Mutating a nanobody against a putative tail fiber protein

The target is the putative tail fiber protein gp53-like C-terminal domain-containing protein from Megamonas.

Target sequence: MTSLGSNLGEFSSNNRGYYWKLPNGLIYQWGDYENRGFGHWQRIDFPIEFPNKIISISAISKRNGVGAAGVNYREDFTNSYCYFMPNGEGQSDYSTHFYWSVIGY

Starting nanobody, numbered sequentially: QVQLQESGGGLVQAGGSLRLSCAASGSIPDDAEMGWYRQAPGKQRELVAAINPDGGTDYANSVKGRFTISRDNAANTVYLQMNSLKPEDTAVYYCNVPQRVGPSSTEDYWGQGTQVTVSS

Co-folded model of the target and the binder:
Amino acid sequence: MTSLGSNLGEFSSNNRGYYWKLPNGLIYQWGDYENRGFGHWQRIDFPIEFPNKIISISAISKRNGVGAAGVNYREDFTNSYCYFMPNGEGQSDYSTHFYWSVIGY
Amino acid sequence: QVQLQESGGGLVQAGGSLRLSCAASGSIPDDAEMGWYRQAPGKQRELVAAINPDGGTDYANSVKGRFTISRDNAANTVYLQMNSLKPEDTAVYYCNVPQRVGPSSTEDYWGQGTQVTVSS
Repeated sequence: MTSLGSNLGEFSSNNRGYYWKLPNGLIYQWGDYENRGFGHWQRIDFPIEFPNKIISISAISKRNGVGAAGVNYREDFTNSYCYFMPNGEGQSDYSTHFYWSVIGY
Repeated sequence: QVQLQESGGGLVQAGGSLRLSCAASGSIPDDAEMGWYRQAPGKQRELVAAINPDGGTDYANSVKGRFTISRDNAANTVYLQMNSLKPEDTAVYYCNVPQRVGPSSTEDYWGQGTQVTVSS
């Protein structure tokens, strides 16, 4: 263990995903999720609650095919969760995963 | 371990109504979404309706305005009120609870299913 490693903040995980609390107060959280189908919002509960606010939300579909695909988020997100929906054009149910990440403090 | 038991299916005339129930035994996480799926013979299983822990709902386009999902968290039960039923609604209806089992892993829990048959 190096002293520089201990100065990088706290990295951990739980059943909801991964999080990294930086010493400067930023919090990075991320994970993946299996898409349940077209037109179906997927609730992602963050590993920990952001104490103040989210400043960035992103997600991308995990897929092997071609065609336009993206992941929408729902505007009623909170410091504890967000809903995501992979766009369904050309996608099949249960075969599409997405990766998500959120940054805040 | 969660076990799910559906009930309320049966034979009904077109235009009629049915109410499905799904009782969960065991502990359901307070962040668990619950849902109803259906599968007709020779077809893929499809999402019918889902309800989030905070009461938000989502529906397949084919059932919007006719079906209503609700949940009773104290009873660990989810319901599907099906009105204005059509022959196309004929399927086995399944209750589902997805459960996170790791930071990158989700398992689905399914009931045995209940048959809904809509005759013209």

All structures and binding effects described here are computed predictions, not measurements.

1. The binder's Asp58 goes to Met in CDR2 and Val101 to Ile in CDR3. The starting design has no reliable placement on the target, so neither has assignable contacts. How would these mutations change engagement?

Prediction: They weaken it. The variant also lacks a dependable pose, so contacts cannot explain the decline.

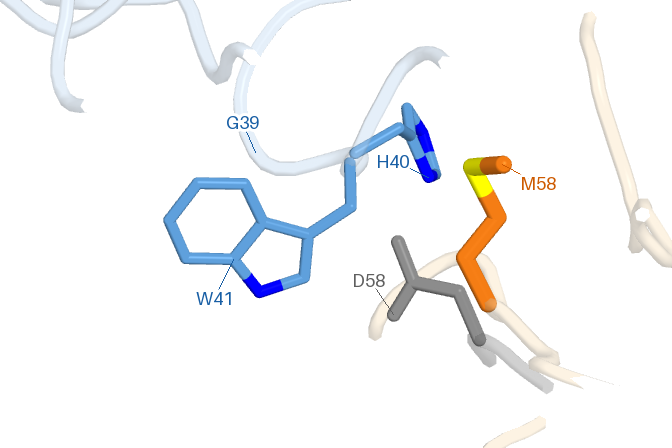
Asp58 to Met beside target Gly39, His40 and Trp41, with the old side chain gray, the new orange and the target blue. Here and below, any dashes link polar atoms that lie close in one sampled model; a bond that most other predictions lack is treated as absent in the text.

2. Pro98 goes to Arg and Ser104 to Leu, both in CDR3 of the still unplaced starting design. Where does this variant stand in binding?

Prediction: Ahead, making it the incumbent, the design that new variants are built on and compared with. Arg98 forms a salt bridge with target Glu34, hydrogen-bonds to that residue's backbone and to Tyr33, and packs against Tyr33, despite nearby positive Arg36. Leu104 rests on target Tyr18 and Asp32. Either mutation could be anchoring the loop.

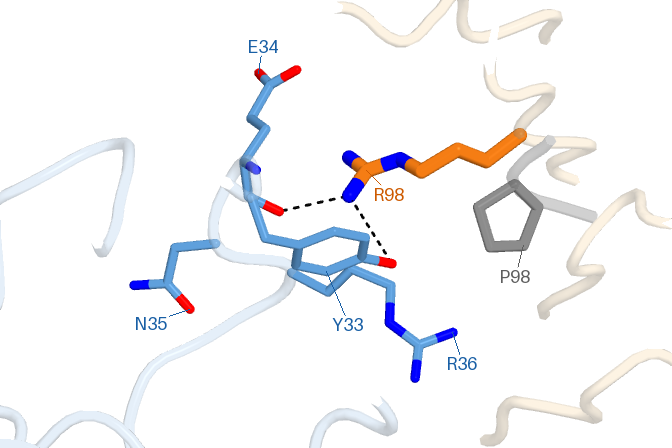
Pro98 to Arg with target Tyr33, Glu34, Asn35 and Arg36.

3. Arg98 goes to Lys and Leu104 to Ser, altering the residues on target Tyr33 and Glu34 and on Tyr18 and Asp32, respectively. What is the binding consequence?

Prediction: A large decline, with no reliable pose. Lysine keeps the charge but perhaps cannot replace arginine's flat, multiply hydrogen-bonding tip, though the simultaneous loss of leucine confounds this.

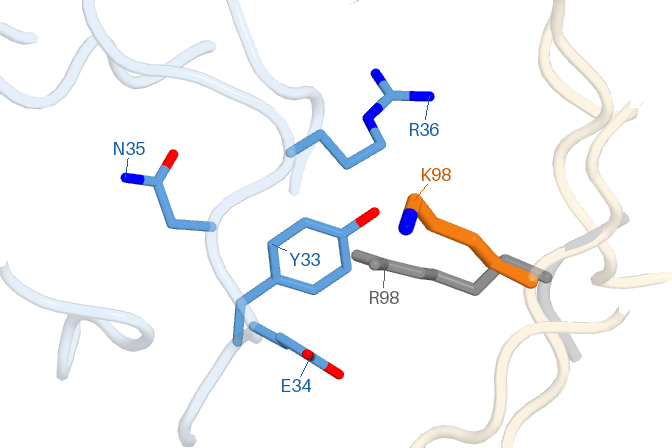
Arg98 to Lys, overlaid on the incumbent's pose, with target Tyr33, Glu34 and Arg36.

4. Tyr59 to His changes a CDR2 residue grazing target His40. Pro103 to Gly changes a CDR3 residue lying against target Ser13, Gly17 and Tyr18. Do they cost any binding?

Prediction: Yes, a great deal, and the placement becomes uncertain. Proline plausibly supplies both packing and loop stiffness that glycine lacks, although His59 may contribute.

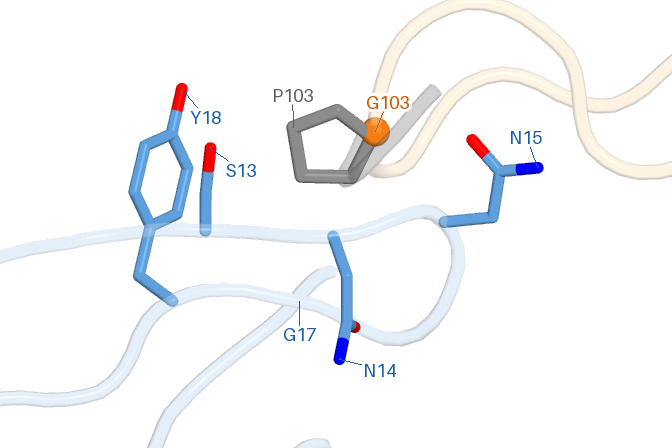
Pro103 to Gly, overlaid on the incumbent's pose, with target Ser13, Gly17 and Tyr18.

5. Asp58, which hydrogen-bonds to target His40 and packs on Trp41, goes to Lys. Gly102, brushing target Asn14 and Asn15 from CDR3, goes to Asn. How does engagement change?

Prediction: It weakens sharply, leaving no credible pose. Lysine cannot accept a hydrogen bond as aspartate can, and the loop may need glycine's backbone freedom.

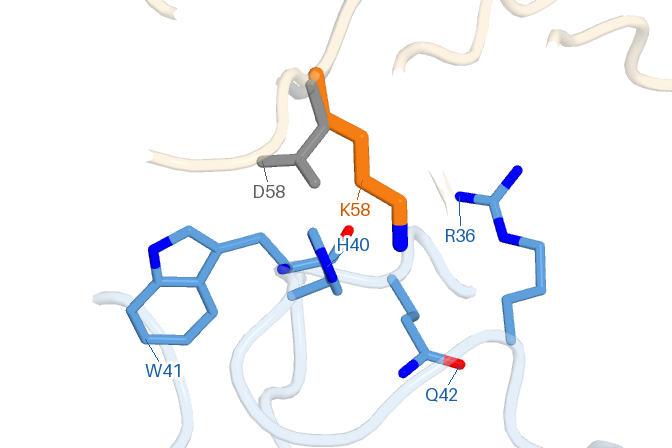
Asp58 to Lys, overlaid on the incumbent's pose, with target His40 and Trp41.

6. Asn52, in CDR2 against target Arg43, goes to Val. Arg100, in CDR3 against target Asn15, goes to Phe. Where does the variant stand?

Prediction: Far ahead, and it becomes the incumbent. Val52 still packs on Arg43. Phe100 lies against target Asn15, Arg16 and Tyr33, its backbone hydrogen-bonding to Asn15. Further hydrogen bonds join the binder's Asp31 backbone to target Arg16, and the binder's Tyr37 and Asn96 to target Arg36. A neutral ring probably suits Arg16 better than another positive charge, but Val52 may share the credit.

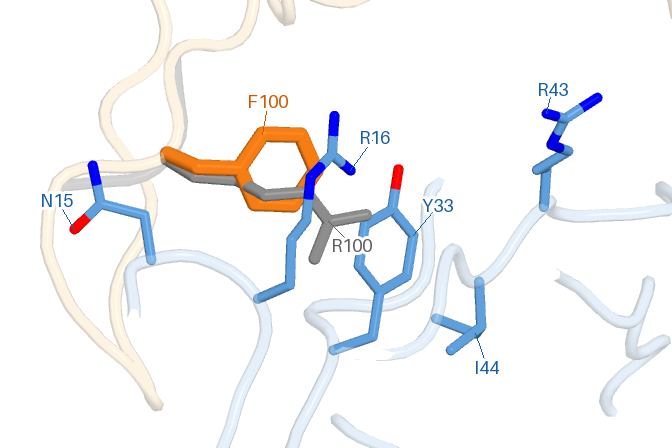
Arg100 to Phe with target Asn15, Arg16 and Tyr33.

7. Phe100, packed on target Asn15, Arg16 and Tyr33, goes to Trp. Thr106, a CDR3 residue skimming target Glu34, goes to His. What follows for binding?

Prediction: A steep decline. His106 packs on Glu34, but Trp100 keeps only Asn15. Despite new hydrogen bonds elsewhere, the binder's Asp58 loses target His40, Arg98 stops packing on target Tyr33, and Asp54 nears the like-charged target Asp45. The larger ring may be shifting the whole binder.

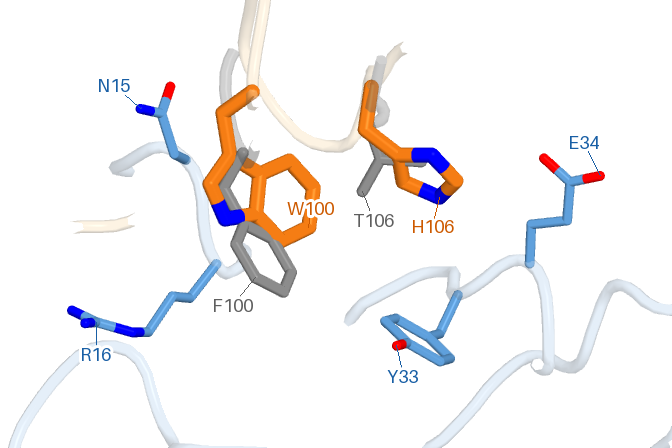
Phe100 to Trp and Thr106 to His with target Asn15, Arg16, Tyr33 and Glu34.

8. In CDR3, Asn96 goes to Gly and Arg98 to Leu. The first hydrogen-bonds to target Arg36, and the second engages target Tyr33, Glu34 and Arg36. Is there a cost in binding?

Prediction: Yes, a heavy one, with no trustworthy pose. Neither new residue offers side-chain hydrogen bonds or charge, which this polar patch probably needs.

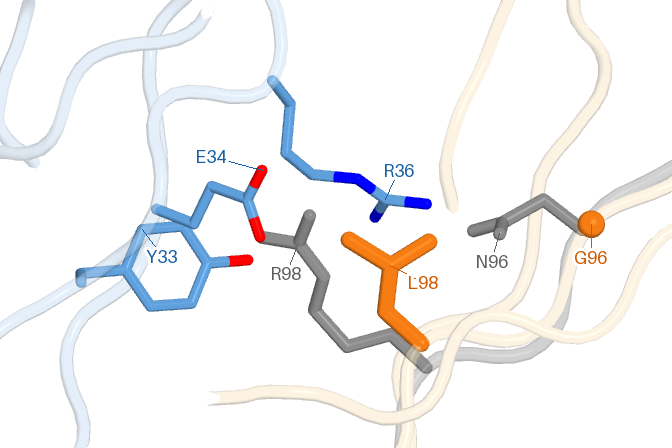
Arg98 to Leu and Asn96 to Gly, overlaid on the incumbent's pose, with target Tyr33, Glu34 and Arg36.

9. Gly56, in CDR2 just reaching target Tyr83, goes to Ala. Leu104, resting on target Tyr18, Gly31 and Asp32, goes to Ser. What happens to engagement?

Prediction: It is about unchanged, and the incumbent stays. Ala56 grazes target Arg43 and Tyr83, Ser104 only brushes leucine's partners, and the binder's Asp58 stops packing on target His40. Leucine appears dispensable here, which points to Lys98 as the likelier problem in variant 3.

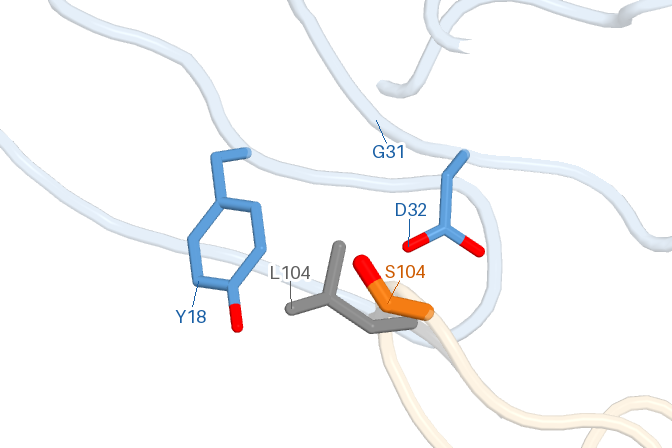
Leu104 to Ser with target Tyr18, Gly31 and Asp32.

10. Asp54, which forms a salt bridge from CDR2 to target Arg43, goes to Glu. Tyr59, at the edge of target His40, goes to Ser. How does this variant compare in binding?

Prediction: Far behind. Glu54 keeps the bridge but approaches target Asp45, so its extra length may bring repulsion. Ser59 makes no lasting contact, and losing tyrosine could also matter.

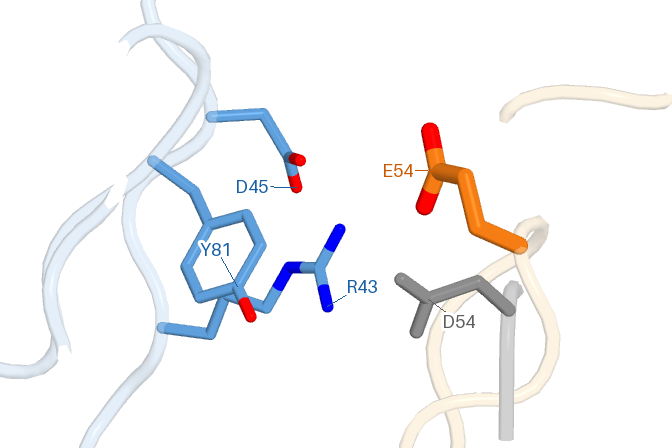
Asp54 to Glu with target Arg43, Asp45 and Tyr81.

11. Asp54 goes to Gln and Phe100 to Gln, changing the partner of target Arg43 and the ring on target Asn15, Arg16 and Tyr33. What is the effect on binding?

Prediction: A large decline, without a settled pose. Removing a salt bridge and aromatic packing together is the likely cause, though their shares cannot be separated.

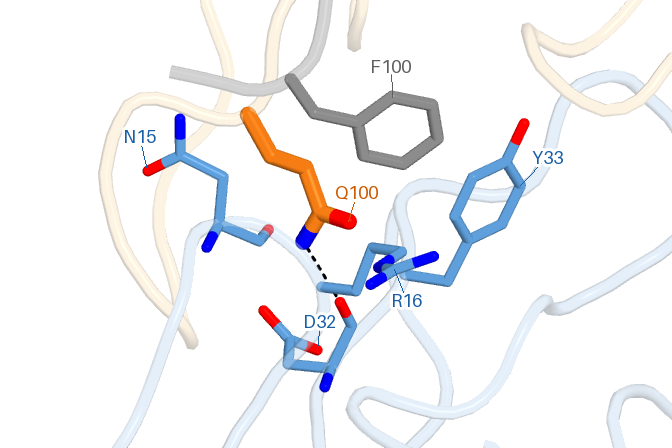
Phe100 to Gln with target Asn15, Arg16 and Tyr33.

12. The binder's Glu33, in CDR1, hydrogen-bonds to target Tyr33 and pairs with target Arg36; it goes to Tyr. Gly102, whose backbone hydrogen-bonds to target Asn15, goes to Ser. Is any binding lost?

Prediction: Yes, much of it, along with a reliable pose. Tyrosine cannot offset the charge of Arg36, and serine may disturb the backbone shape at 102.

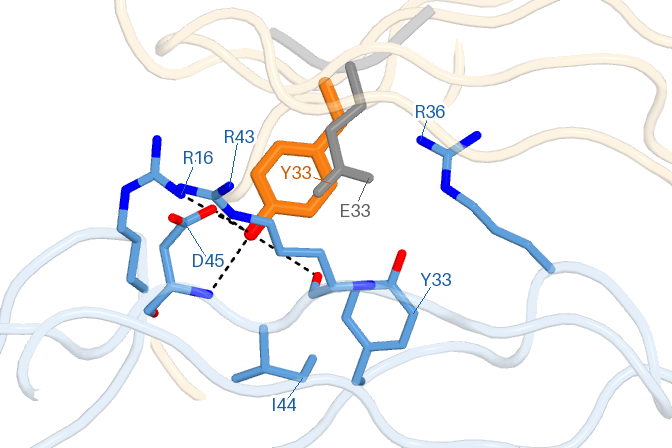
Binder Glu33 to Tyr with target Arg16, Tyr33 and Arg36.

13. Gly56, in light contact with target Tyr83, goes to Tyr. Phe100, on target Asn15, Arg16 and Tyr33, goes to Val. How would engagement respond?

Prediction: It weakens greatly, and no dependable pose emerges. Valine is hydrophobic but probably too short to span phenylalanine's partners. This pair alone cannot reveal the effect of Tyr56.

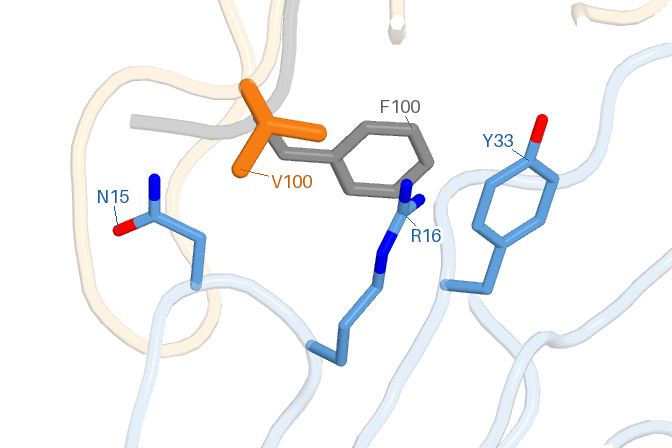
Phe100 to Val with target Asn15, Arg16 and Tyr33.

14. Thr57, in CDR2 and grazing target Tyr83, goes to Asn. Arg98, bonded to target Tyr33 and Glu34, goes to Gln. Where does this leave binding?

Prediction: Far behind the incumbent, with uncertain placement. Glutamine can hydrogen-bond but cannot form the salt bridge to Glu34, a plausible cause, though Asn57 is not excluded.

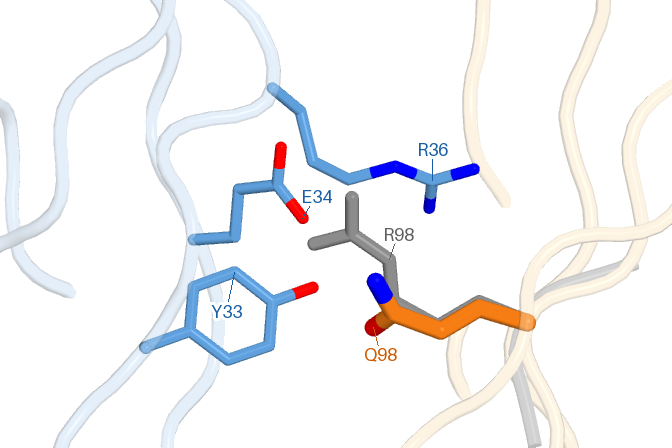
Arg98 to Gln, overlaid on the incumbent's pose, with target Tyr33, Glu34 and Arg36.

15. Gly35 goes to Gln in CDR1 and Val101 to Ser in CDR3. They lightly touch target Arg36 and Asn15, respectively. What is the binding consequence?

Prediction: A large decline. Ser101 still brushes Asn15. Gln35 packs against and hydrogen-bonds to Arg36, but the binder's Tyr37 and Asn96 lose their bonds to that arginine. The added side chain seems to displace better partners.

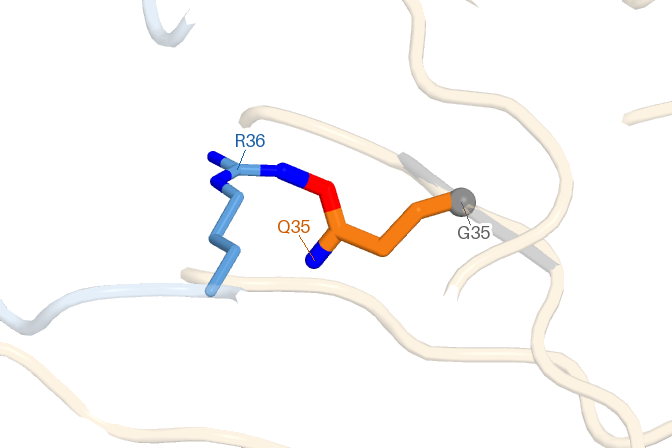
Gly35 to Gln with target Arg36.

16. Pro29, a CDR1 residue with no persistent target contact, goes to Ser. Gly56, at the fringe of target Tyr83, goes to Tyr. Does binding pay a price?

Prediction: No, it gains, and the variant becomes the incumbent. Ser29 makes no lasting contact either, while Tyr56 packs against target Arg43, Arg74 and Tyr83 and hydrogen-bonds to Arg74. These contacts probably explain the gain, although an indirect effect of Ser29 is possible. They also implicate Val100 in variant 13.

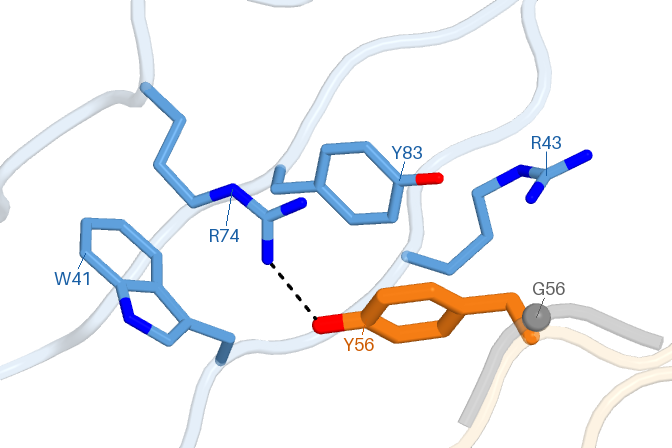
Gly56 to Tyr with target Arg43, Arg74 and Tyr83.

The best design carries Pro29 to Ser, Asn52 to Val, Gly56 to Tyr, Pro98 to Arg, Arg100 to Phe and Ser104 to Leu. It has a confidently modelled interface and is predicted to bind far better than the start.

Final sequence: QVQLQESGGGLVQAGGSLRLSCAASGSISDDAEMGWYRQAPGKQRELVAAIVPDGYTDYANSVKGRFTISRDNAANTVYLQMNSLKPEDTAVYYCNVRQFVGPLSTEDYWGQGTQVTVSS

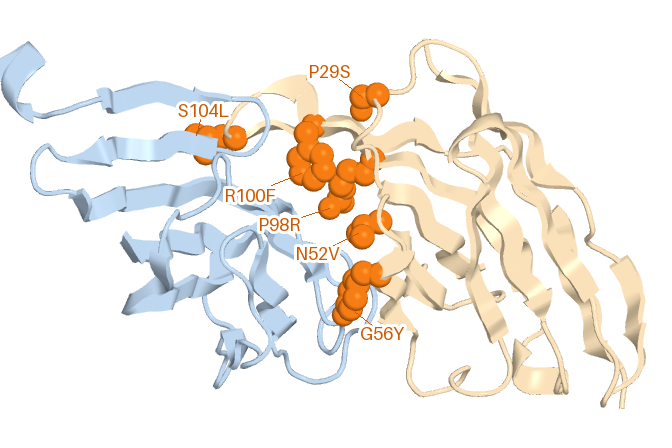
The final complex, with the target pale blue, the binder pale orange and side chains that differ from the start as orange spheres.

Because mutations came in pairs, preferences at single positions remain inferences. In CDR3, the predictions favor arginine at 98 for target Tyr33 and Glu34, phenylalanine at 100 for target Asn15, Arg16 and Tyr33, and glycine and proline at 102 and 103. Position 104 seems more tolerant.

The target's arginines appear to want acidic, hydrogen-bonding or aromatic partners. Target Arg16 takes the binder's Asp31, and target Arg36 takes Glu33, Tyr37 and Asn96, with Gly35 leaving room. In CDR2, Val52, Asp54 and Tyr56 meet target Arg43, the tyrosine also reaching Arg74 and Tyr83, while Asp58 engages target His40 and Trp41.

The predictions argue against replacing Arg98, even with lysine, resizing the ring at 100, adding a side chain at 102, crowding target Arg36 or extending an acid toward target Asp45.